# Shaping a minibinder against a HEPN domain protein

Target, a SAV-6107-like HEPN domain-containing protein from Gemmatimonadota: MPSKSAPRPPAPSDHPVRDAADALCRAAQESSHQHDRLARVLKHGLDDLELEGVAEVVDLCDGILVKATARYEMVAADGRARDEAWWRAANALWMAAREYCRRHAQSDAVATRLKKHGTKELSEISVEYELELSARMALRQALAGYLAIRPEAA

Starting binder, 70 residues: MKKKKKESIESIKEAVKLAAEVEGLSKEEIPQLVVELYQETGPKGRVFKEFFELVSEAAESGDDDLDDLF

Modelled complex:
Amino acid sequence: MPSKSAPRPPAPSDHPVRDAADALCRAAQESSHQHDRLARVLKHGLDDLELEGVAEVVDLCDGILVKATARYEMVAADGRARDEAWWRAANALWMAAREYCRRHAQSDAVATRLKKHGTKELSEISVEYELELSARMALRQALAGYLAIRPEAA
Amino acid sequence: MKKKKKESIESIKEAVKLAAEVEGLSKEEIPQLVVELYQETGPKGRVFKEFFELVSEAAESGDDDLDDLF
């Protein structure tokens, strides 16, 4: 079995930074889609089974987004931009994804701590939720910017 | 109820294909990817566990069953 800490190298690519940016774009799209689905389920008050299933998918997609964000950072570290417009859009997408992933992890940590202690300081979790929502909106804007440059990434 | 569970399983299947793209993995490597995702978080919930079992059964039966899943 392969090591859990050392993933296999990817297949060779003519455009490894572009491929990583496209995968990041798709991961951000899927996270956004599943968060929209979760919001609709919460708004309509549907059954607990549907909510549980959608929440599982959201968690999986956000985990994949973490992986895609880390992969872009690794692949892009030694790259030189040759198409300034594309590079700026890819980097903006990456920065927005990194900030969203950071804020989401922070919100989870605060929520877990509050649940464990049996009392809620609603002001603390409310602030983290608002920062996460702002980061998610910024990510959607960066995603739209990337797709405007490279619609085939959709 | 079964329609809603099927929808979430399809969403997990699409997410796993995306994870394979992120990691640069081929279709043949997807069963191992699913094992690693399962081990990283343990059983997340009922839907992912069901999906994990489907992939495990398909991998034991051969590549044709994997093609049907993905």

The site is largely helical. The target's Ala27, Val57, Leu60 and Ile64 offer nonpolar surface, bordered by charged residues such as Arg26, Glu30, Arg37, Glu50, Glu52, Glu56 and Lys67. The binder meets it mainly through helices 1 and 3.

Every structure, gain, loss and tie described here is a computational estimate, not a measurement. Each variant is made from, and compared with, the baseline, the best design up to that point. Residues belong to the binder unless assigned to the target.

## Helix 2 and the face of helix 1

Due to p.Glu29Pro, the predicted interaction is severely undermined. Glu29 forms a salt bridge with target Arg8, whereas the variant cannot be placed on the target with confidence. Proline removes the charge and lacks a backbone hydrogen-bond donor, so it may also distort helix 2.

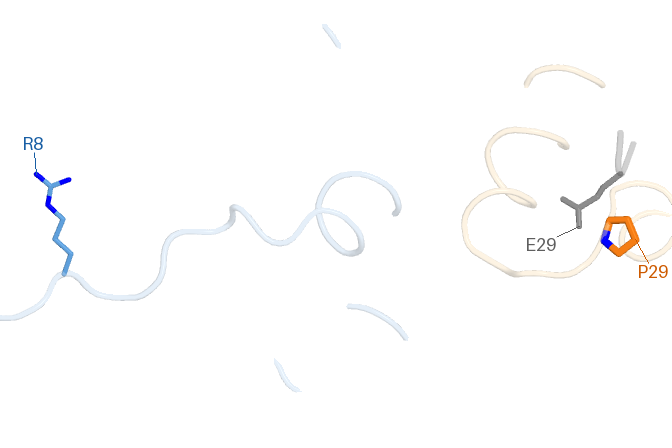
p.Glu29Pro near target Arg8, with the old side chain gray, the new one orange and target residues blue. Each close-up shows one of several predicted models, with close polar atoms joined by dashes; the text follows the consensus of the predictions, so the two can differ.

Within the binder, p.Ile12Phe increases predicted affinity and sets a new baseline. Isoleucine rests against target Val57 and Leu60. Phenylalanine keeps both and reaches target Glu56, while Pro43 gains contact with target Glu56 and Leu60. The broad ring probably covers this patch more fully.

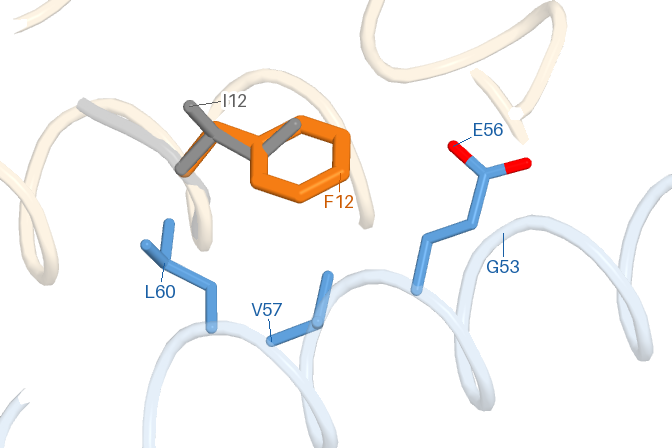
p.Ile12Phe beside target Glu56, Val57 and Leu60.

## Helix 1 and the approach to helix 3

The p.Leu18Ser/p.Glu21Ser/p.Pro43Tyr/p.Arg46Tyr mutant should bind far less avidly than the baseline. Neither serine holds a steady contact, and salt bridges to target Arg26 and Glu52 disappear. The binder adopts a different pose, with Tyr43 on target Leu51 and Tyr46 around target Ala55. No single change can be blamed.

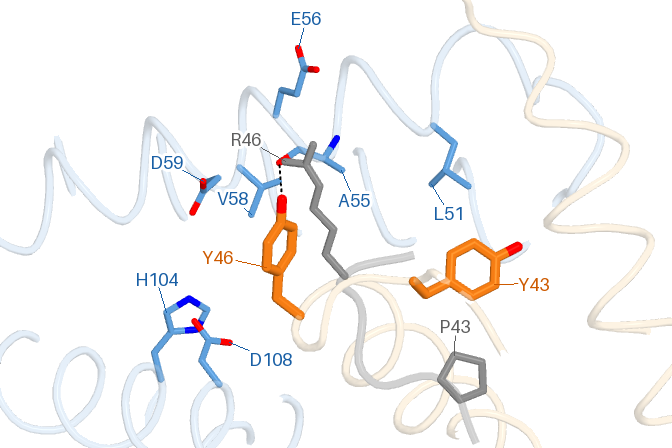
p.Pro43Tyr and p.Arg46Tyr near target Leu51, Ala55 and His104, with the old binder laid onto the new pose.

With p.Arg46Gln, predicted binding deteriorates. Arginine lies against target Leu49 and pairs with target Glu52, whereas glutamine makes only a backbone hydrogen bond to that glutamate. Phe48 also loses its backbone bond to target Glu56, although Gly45 gains one. A long, positive side chain seems to suit this acidic edge.

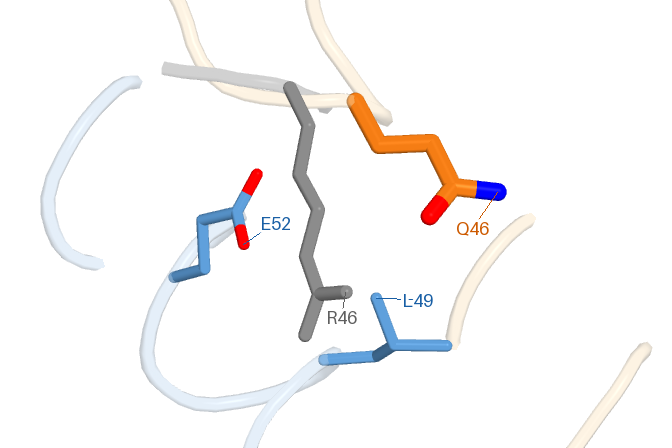
p.Arg46Gln beside target Leu49 and Glu52.

Under p.Glu7Trp/p.Val22Glu/p.Pro43His/p.Val47Gly, the modelled interaction is greatly weakened. The salt bridge from Glu7 to target Arg37 goes, as do Val22's contacts with target Lys67, Ala68 and Arg71 and Val47's backbone bond to target Glu56. The binder settles differently, with Trp7 on target Leu51 and His43 on target Lys115, perhaps because several anchors vanish together.

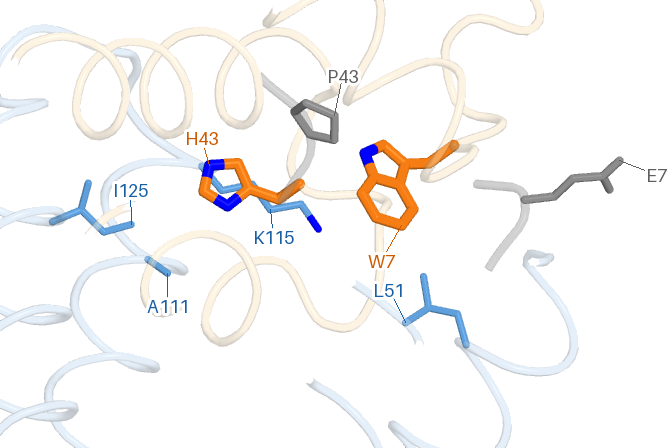
p.Glu7Trp and p.Pro43His near target Leu51 and Lys115, with the old binder laid onto the new pose.

## Along helix 1

The p.Leu18Ile change raises expected affinity and joins Phe12 in the baseline. Both isomers touch target Arg26 and Ala27, but isoleucine trades target Ile64 for Glu30. Branching nearer the backbone may fit better here, though the contacts alone do not explain the gain.

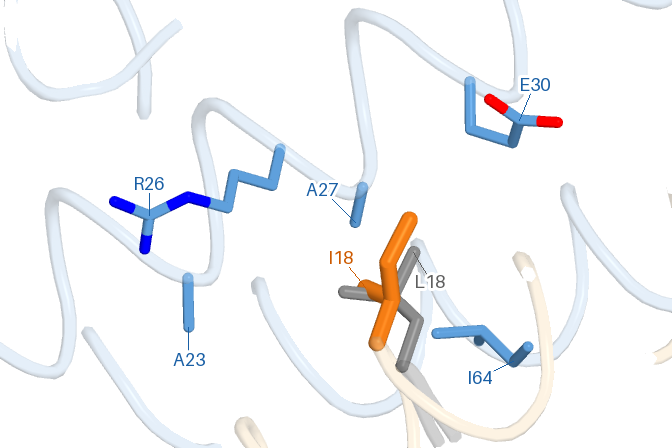
p.Leu18Ile among target Arg26, Ala27, Glu30 and Ile64.

The p.Glu7Ser/p.Ser8Val/p.Ser11Tyr/p.Phe12Val mutant is expected to bind much less tightly than the baseline. Target Arg37 loses its salt bridge with position 7 and its hydrogen bonds with positions 8 and 11, although Tyr11 lies against it. Val12 reaches only target Leu60. Both the polar and the packing losses plausibly contribute.

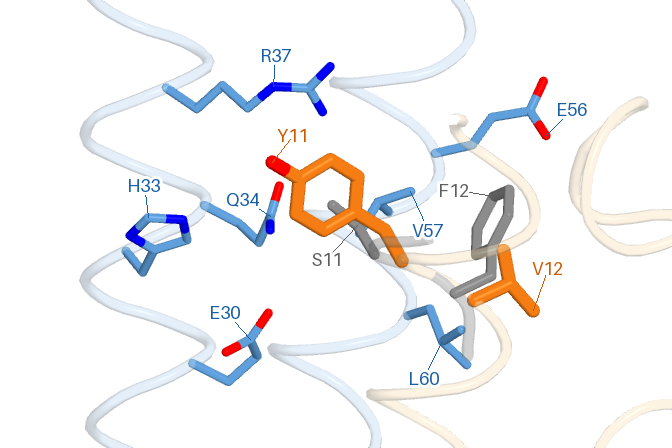
p.Ser11Tyr and p.Phe12Val near target Gln34, Arg37, Val57 and Leu60.

For p.Glu14Lys, computed binding holds about steady, and the baseline stands. Glutamate only grazes target Glu30, while lysine lies against it and forms a salt bridge. The charges now match, but the cost of shedding water may offset the attraction.

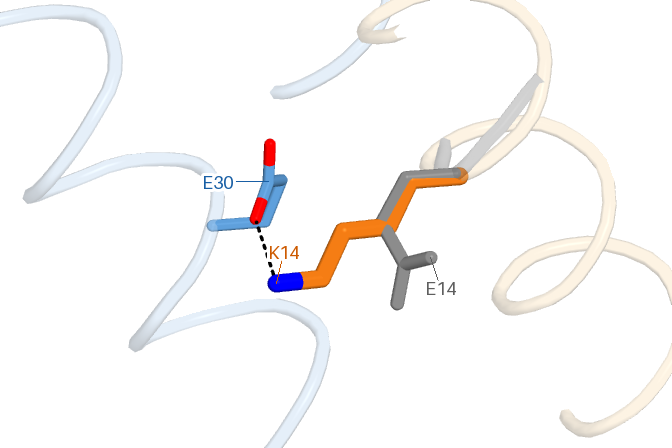
p.Glu14Lys beside target Glu30.

Due to p.Ala19Pro, the predicted interaction suffers badly. Alanine sits against target Ile64, but with proline no reliable arrangement of the complex emerges. Alanine favors helices, whereas proline probably bends this one where it meets the target.

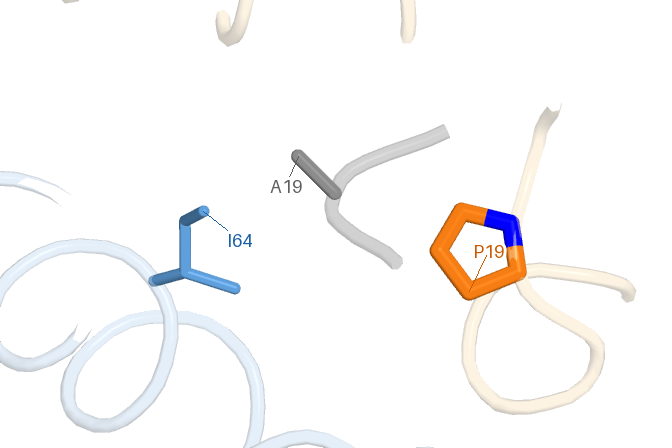
p.Ala19Pro near target Ile64, with the variant laid onto the earlier design's pose.

Within helix 1, p.Val22Gln sharply decreases predicted affinity. Valine nestles against target Lys67 and Ala68. Glutamine exchanges the lysine for target Ala23, and neighboring Glu21 loses its packing on target Ala23 and Arg26. A longer, polar side chain appears to fit this spot poorly.

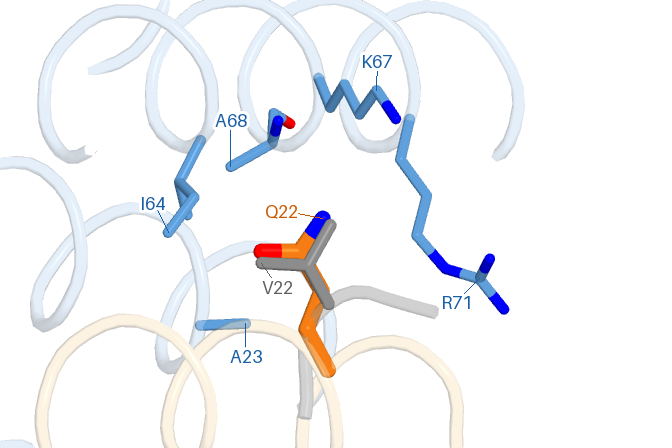
p.Val22Gln among target Ala23, Lys67 and Ala68.

## Around target Arg37, Gly53 and Val57

The p.Ser8Phe mutant should bind about as well as the baseline and is not adopted. Serine hydrogen-bonds to target Arg37 and touches target Gly53, while phenylalanine spreads across target Arg37, Glu50, Gly53 and Val54. The extra packing may just repay the loss of that hydrogen bond and of another from Ser11 to target Gln34.

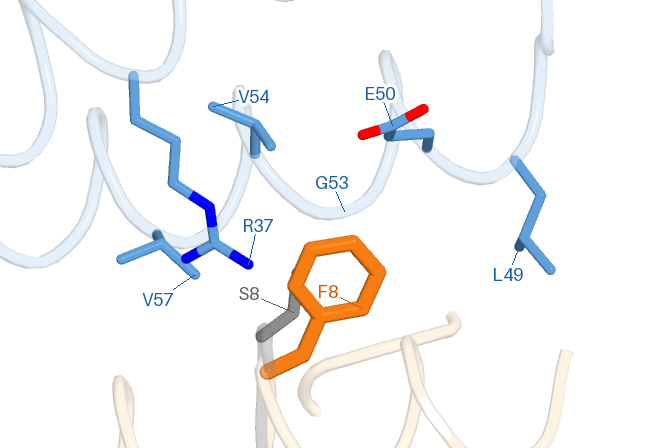
p.Ser8Phe against target Arg37, Glu50, Gly53 and Val54.

With p.Phe12Trp, modelled binding declines. Tryptophan keeps target Val57 and Leu60 but loses Glu56, and Val47 gives up its backbone bond to that same glutamate. Since phenylalanine outperforms both isoleucine and tryptophan, the space seems to have a preferred size, which the double ring exceeds.

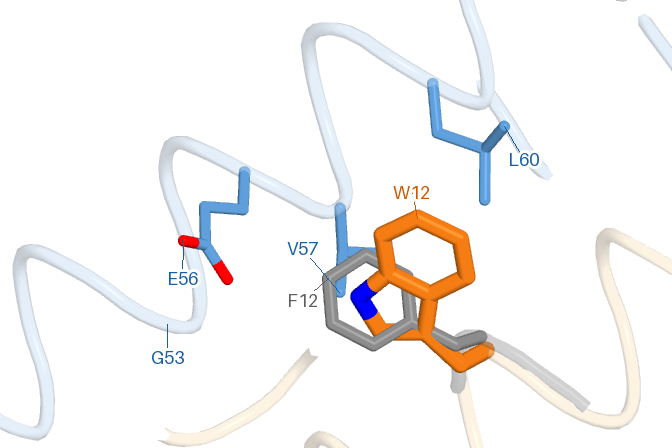
p.Phe12Trp beside target Glu56, Val57 and Leu60.

Through p.Ser8Phe/p.Lys13Ala/p.Glu14Lys/p.Thr41Gln, the predicted interaction is reinforced, and all four changes enter the baseline. Phe8 and Lys14 repeat the packing and salt bridge they make singly. Position 13 has no steady contact before or after, and Gln41 merely brushes target Glu56 and Leu60. Val47 and Phe48 gain packing on target Glu52 and Leu60, respectively. Because Phe8 and Lys14 are each neutral alone, the credit belongs to the combination.

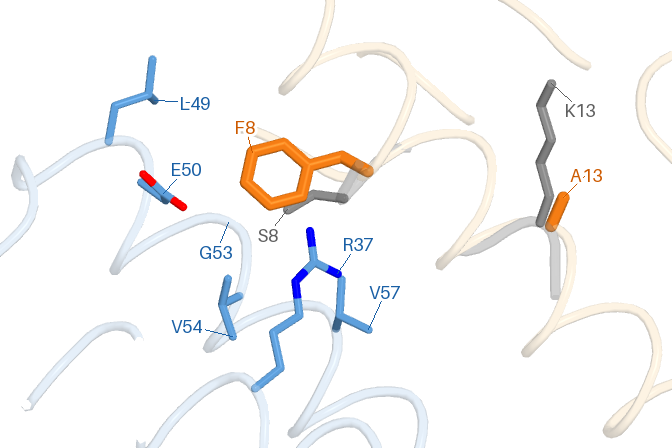
p.Ser8Phe and p.Lys13Ala, with target Arg37, Glu50, Gly53 and Val54.

## The charged rim

The p.Glu23Asp change leaves expected affinity essentially unaltered and is not kept. Glutamate, at the end of helix 1, scarcely reaches target Lys67, and the shorter aspartate makes no lasting contact. There is apparently little to lose.

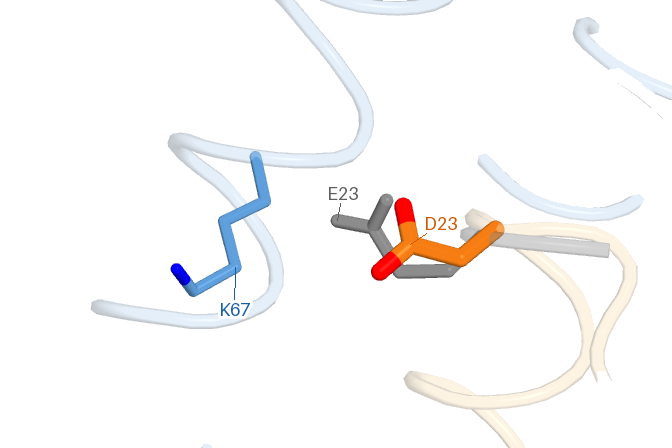
p.Glu23Asp near target Lys67.

The p.Glu40His mutant should bind much as the baseline does, so Glu40 stays. Histidine abandons the helix 2 salt bridge with target Lys67. However, Gln41 now hydrogen-bonds to that lysine and Pro43 settles on target Glu56 and Leu60, which may compensate.

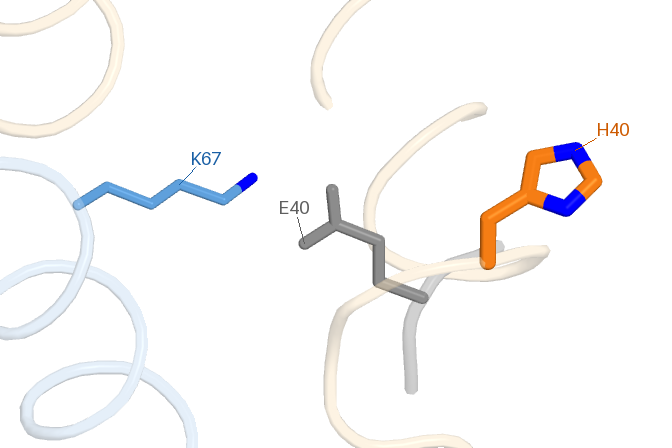
p.Glu40His near target Lys67.

For p.Lys4Asn, predicted binding stays roughly level, and the baseline is retained. Lysine packs against target Glu50 and pairs with its charge, while asparagine hardly meets it. This ion pair near the binder's N-terminus evidently contributes little.

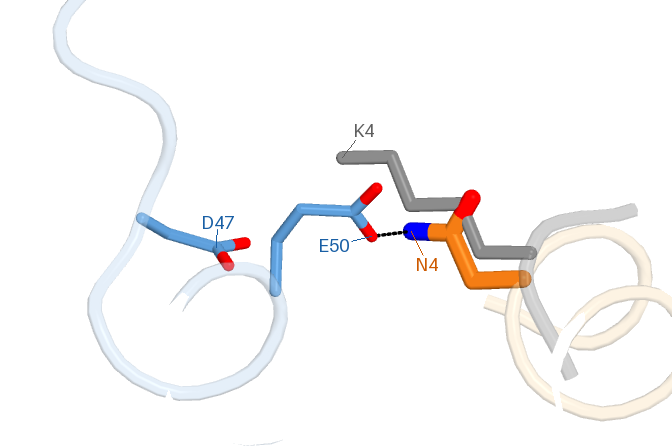
p.Lys4Asn near target Asp47 and Glu50.

## Helix 1, the loop and helix 3

Due to p.Ala15Leu/p.Glu21Met/p.Gly45His/p.Phe48Asn, the computed interaction is heavily undermined. Alanine touches only target Leu60, while Leu15 also reaches target Glu30, Cys61 and Ile64, and His45 packs against target Glu56. Yet Met21 cannot keep the salt bridge to target Arg26, Asn48 loses Phe48's hold on target Glu56 and Leu60, and Phe8 sheds most of its earlier contacts. The bulkier leucine may displace helix 1, but its effect is not isolated.

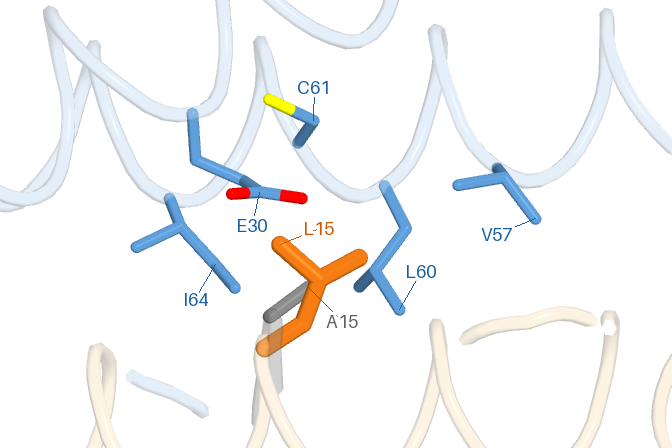
p.Ala15Leu among target Glu30, Leu60, Cys61 and Ile64.

Together, p.Lys4Tyr/p.Phe12Ile/p.Lys14Phe/p.Gly45Arg lower predicted affinity. Tyr4 hydrogen-bonds to target Glu52 and Arg45 pairs with target Asp59, but Phe14 cannot form the salt bridge to target Glu30, and Ile12 touches only target Leu60. Leu37 and Val47 also lose packing. The result agrees with the earlier preference for Phe12, without proving it responsible.

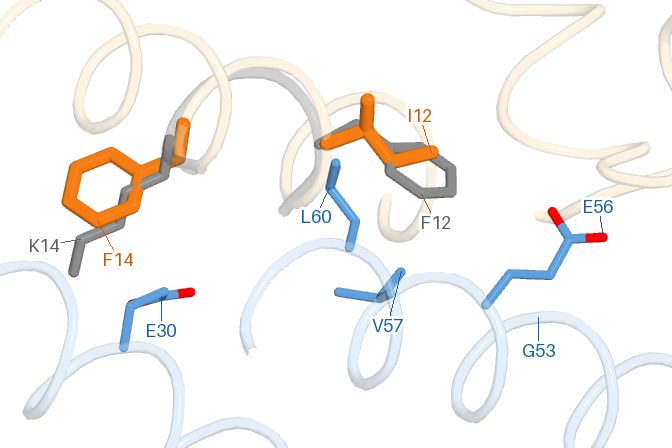
p.Phe12Ile and p.Lys14Phe near target Glu30, Val57 and Leu60.

The p.Phe8His/p.Val22Ile/p.Lys44Met/p.Phe48Met mutant should bind less avidly than the baseline. His8 hydrogen-bonds to target Arg37 but covers less surface, Ile22 loses target Lys67, and Met48 loses target Leu60. Position 44 stays marginal. Arg46 and Val47 also lose their backbone bonds to target Glu56, suggesting a looser seat for helix 3.

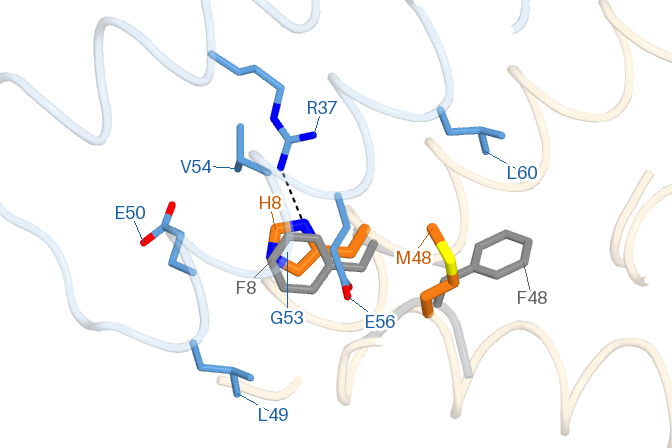
p.Phe8His and p.Phe48Met, with target Arg37, Gly53, Val54, Glu56 and Leu60.

## What this target asks of a binder

The best design overall carries p.Ser8Phe/p.Ile12Phe/p.Lys13Ala/p.Glu14Lys/p.Leu18Ile/p.Thr41Gln. It is predicted to bind far better than the starting binder, through a confidently modelled interface.

Final binder: MKKKKKEFIESFAKAVKIAAEVEGLSKEEIPQLVVELYQEQGPKGRVFKEFFELVSEAAESGDDDLDDLF

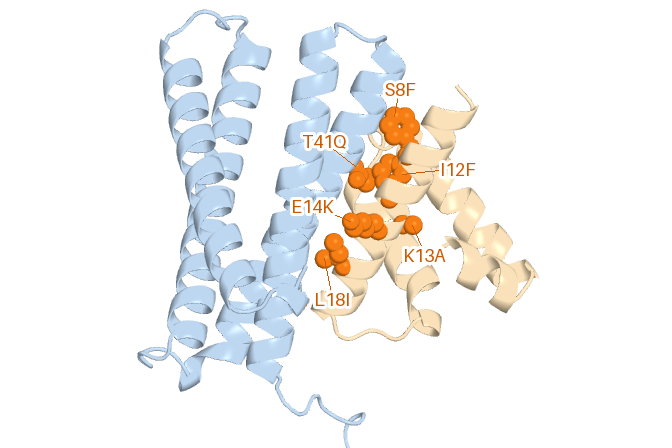
The final complex, with the target pale blue, the binder pale orange and side chains that differ from the start as orange spheres.

The predictions favor closely fitted nonpolar side chains along helix 1: phenylalanine at 12 over target Val57 and Leu60, isoleucine at 18 by target Ala27, and valine at 22 by target Ala68. Small alanines at 15 and 19 complete this face. Phe8 and Lys14 are favored in company with Ala13 and Gln41, but not singly.

On helix 3, they favor arginine at 46 opposite target Glu52, with positions 46 to 48 making backbone hydrogen bonds to target Glu56 and Phe48 against target Leu60. Glu7, Ser11 and Glu21 supply polar partners for target Arg37 and Arg26, although none is tested alone. Positions 4, 23 and 40 tolerate the single changes tried.

The predictions disfavor proline at helical positions 19 and 29, tryptophan at 12, glutamine at 22 or 46, and removing several established contacts at once.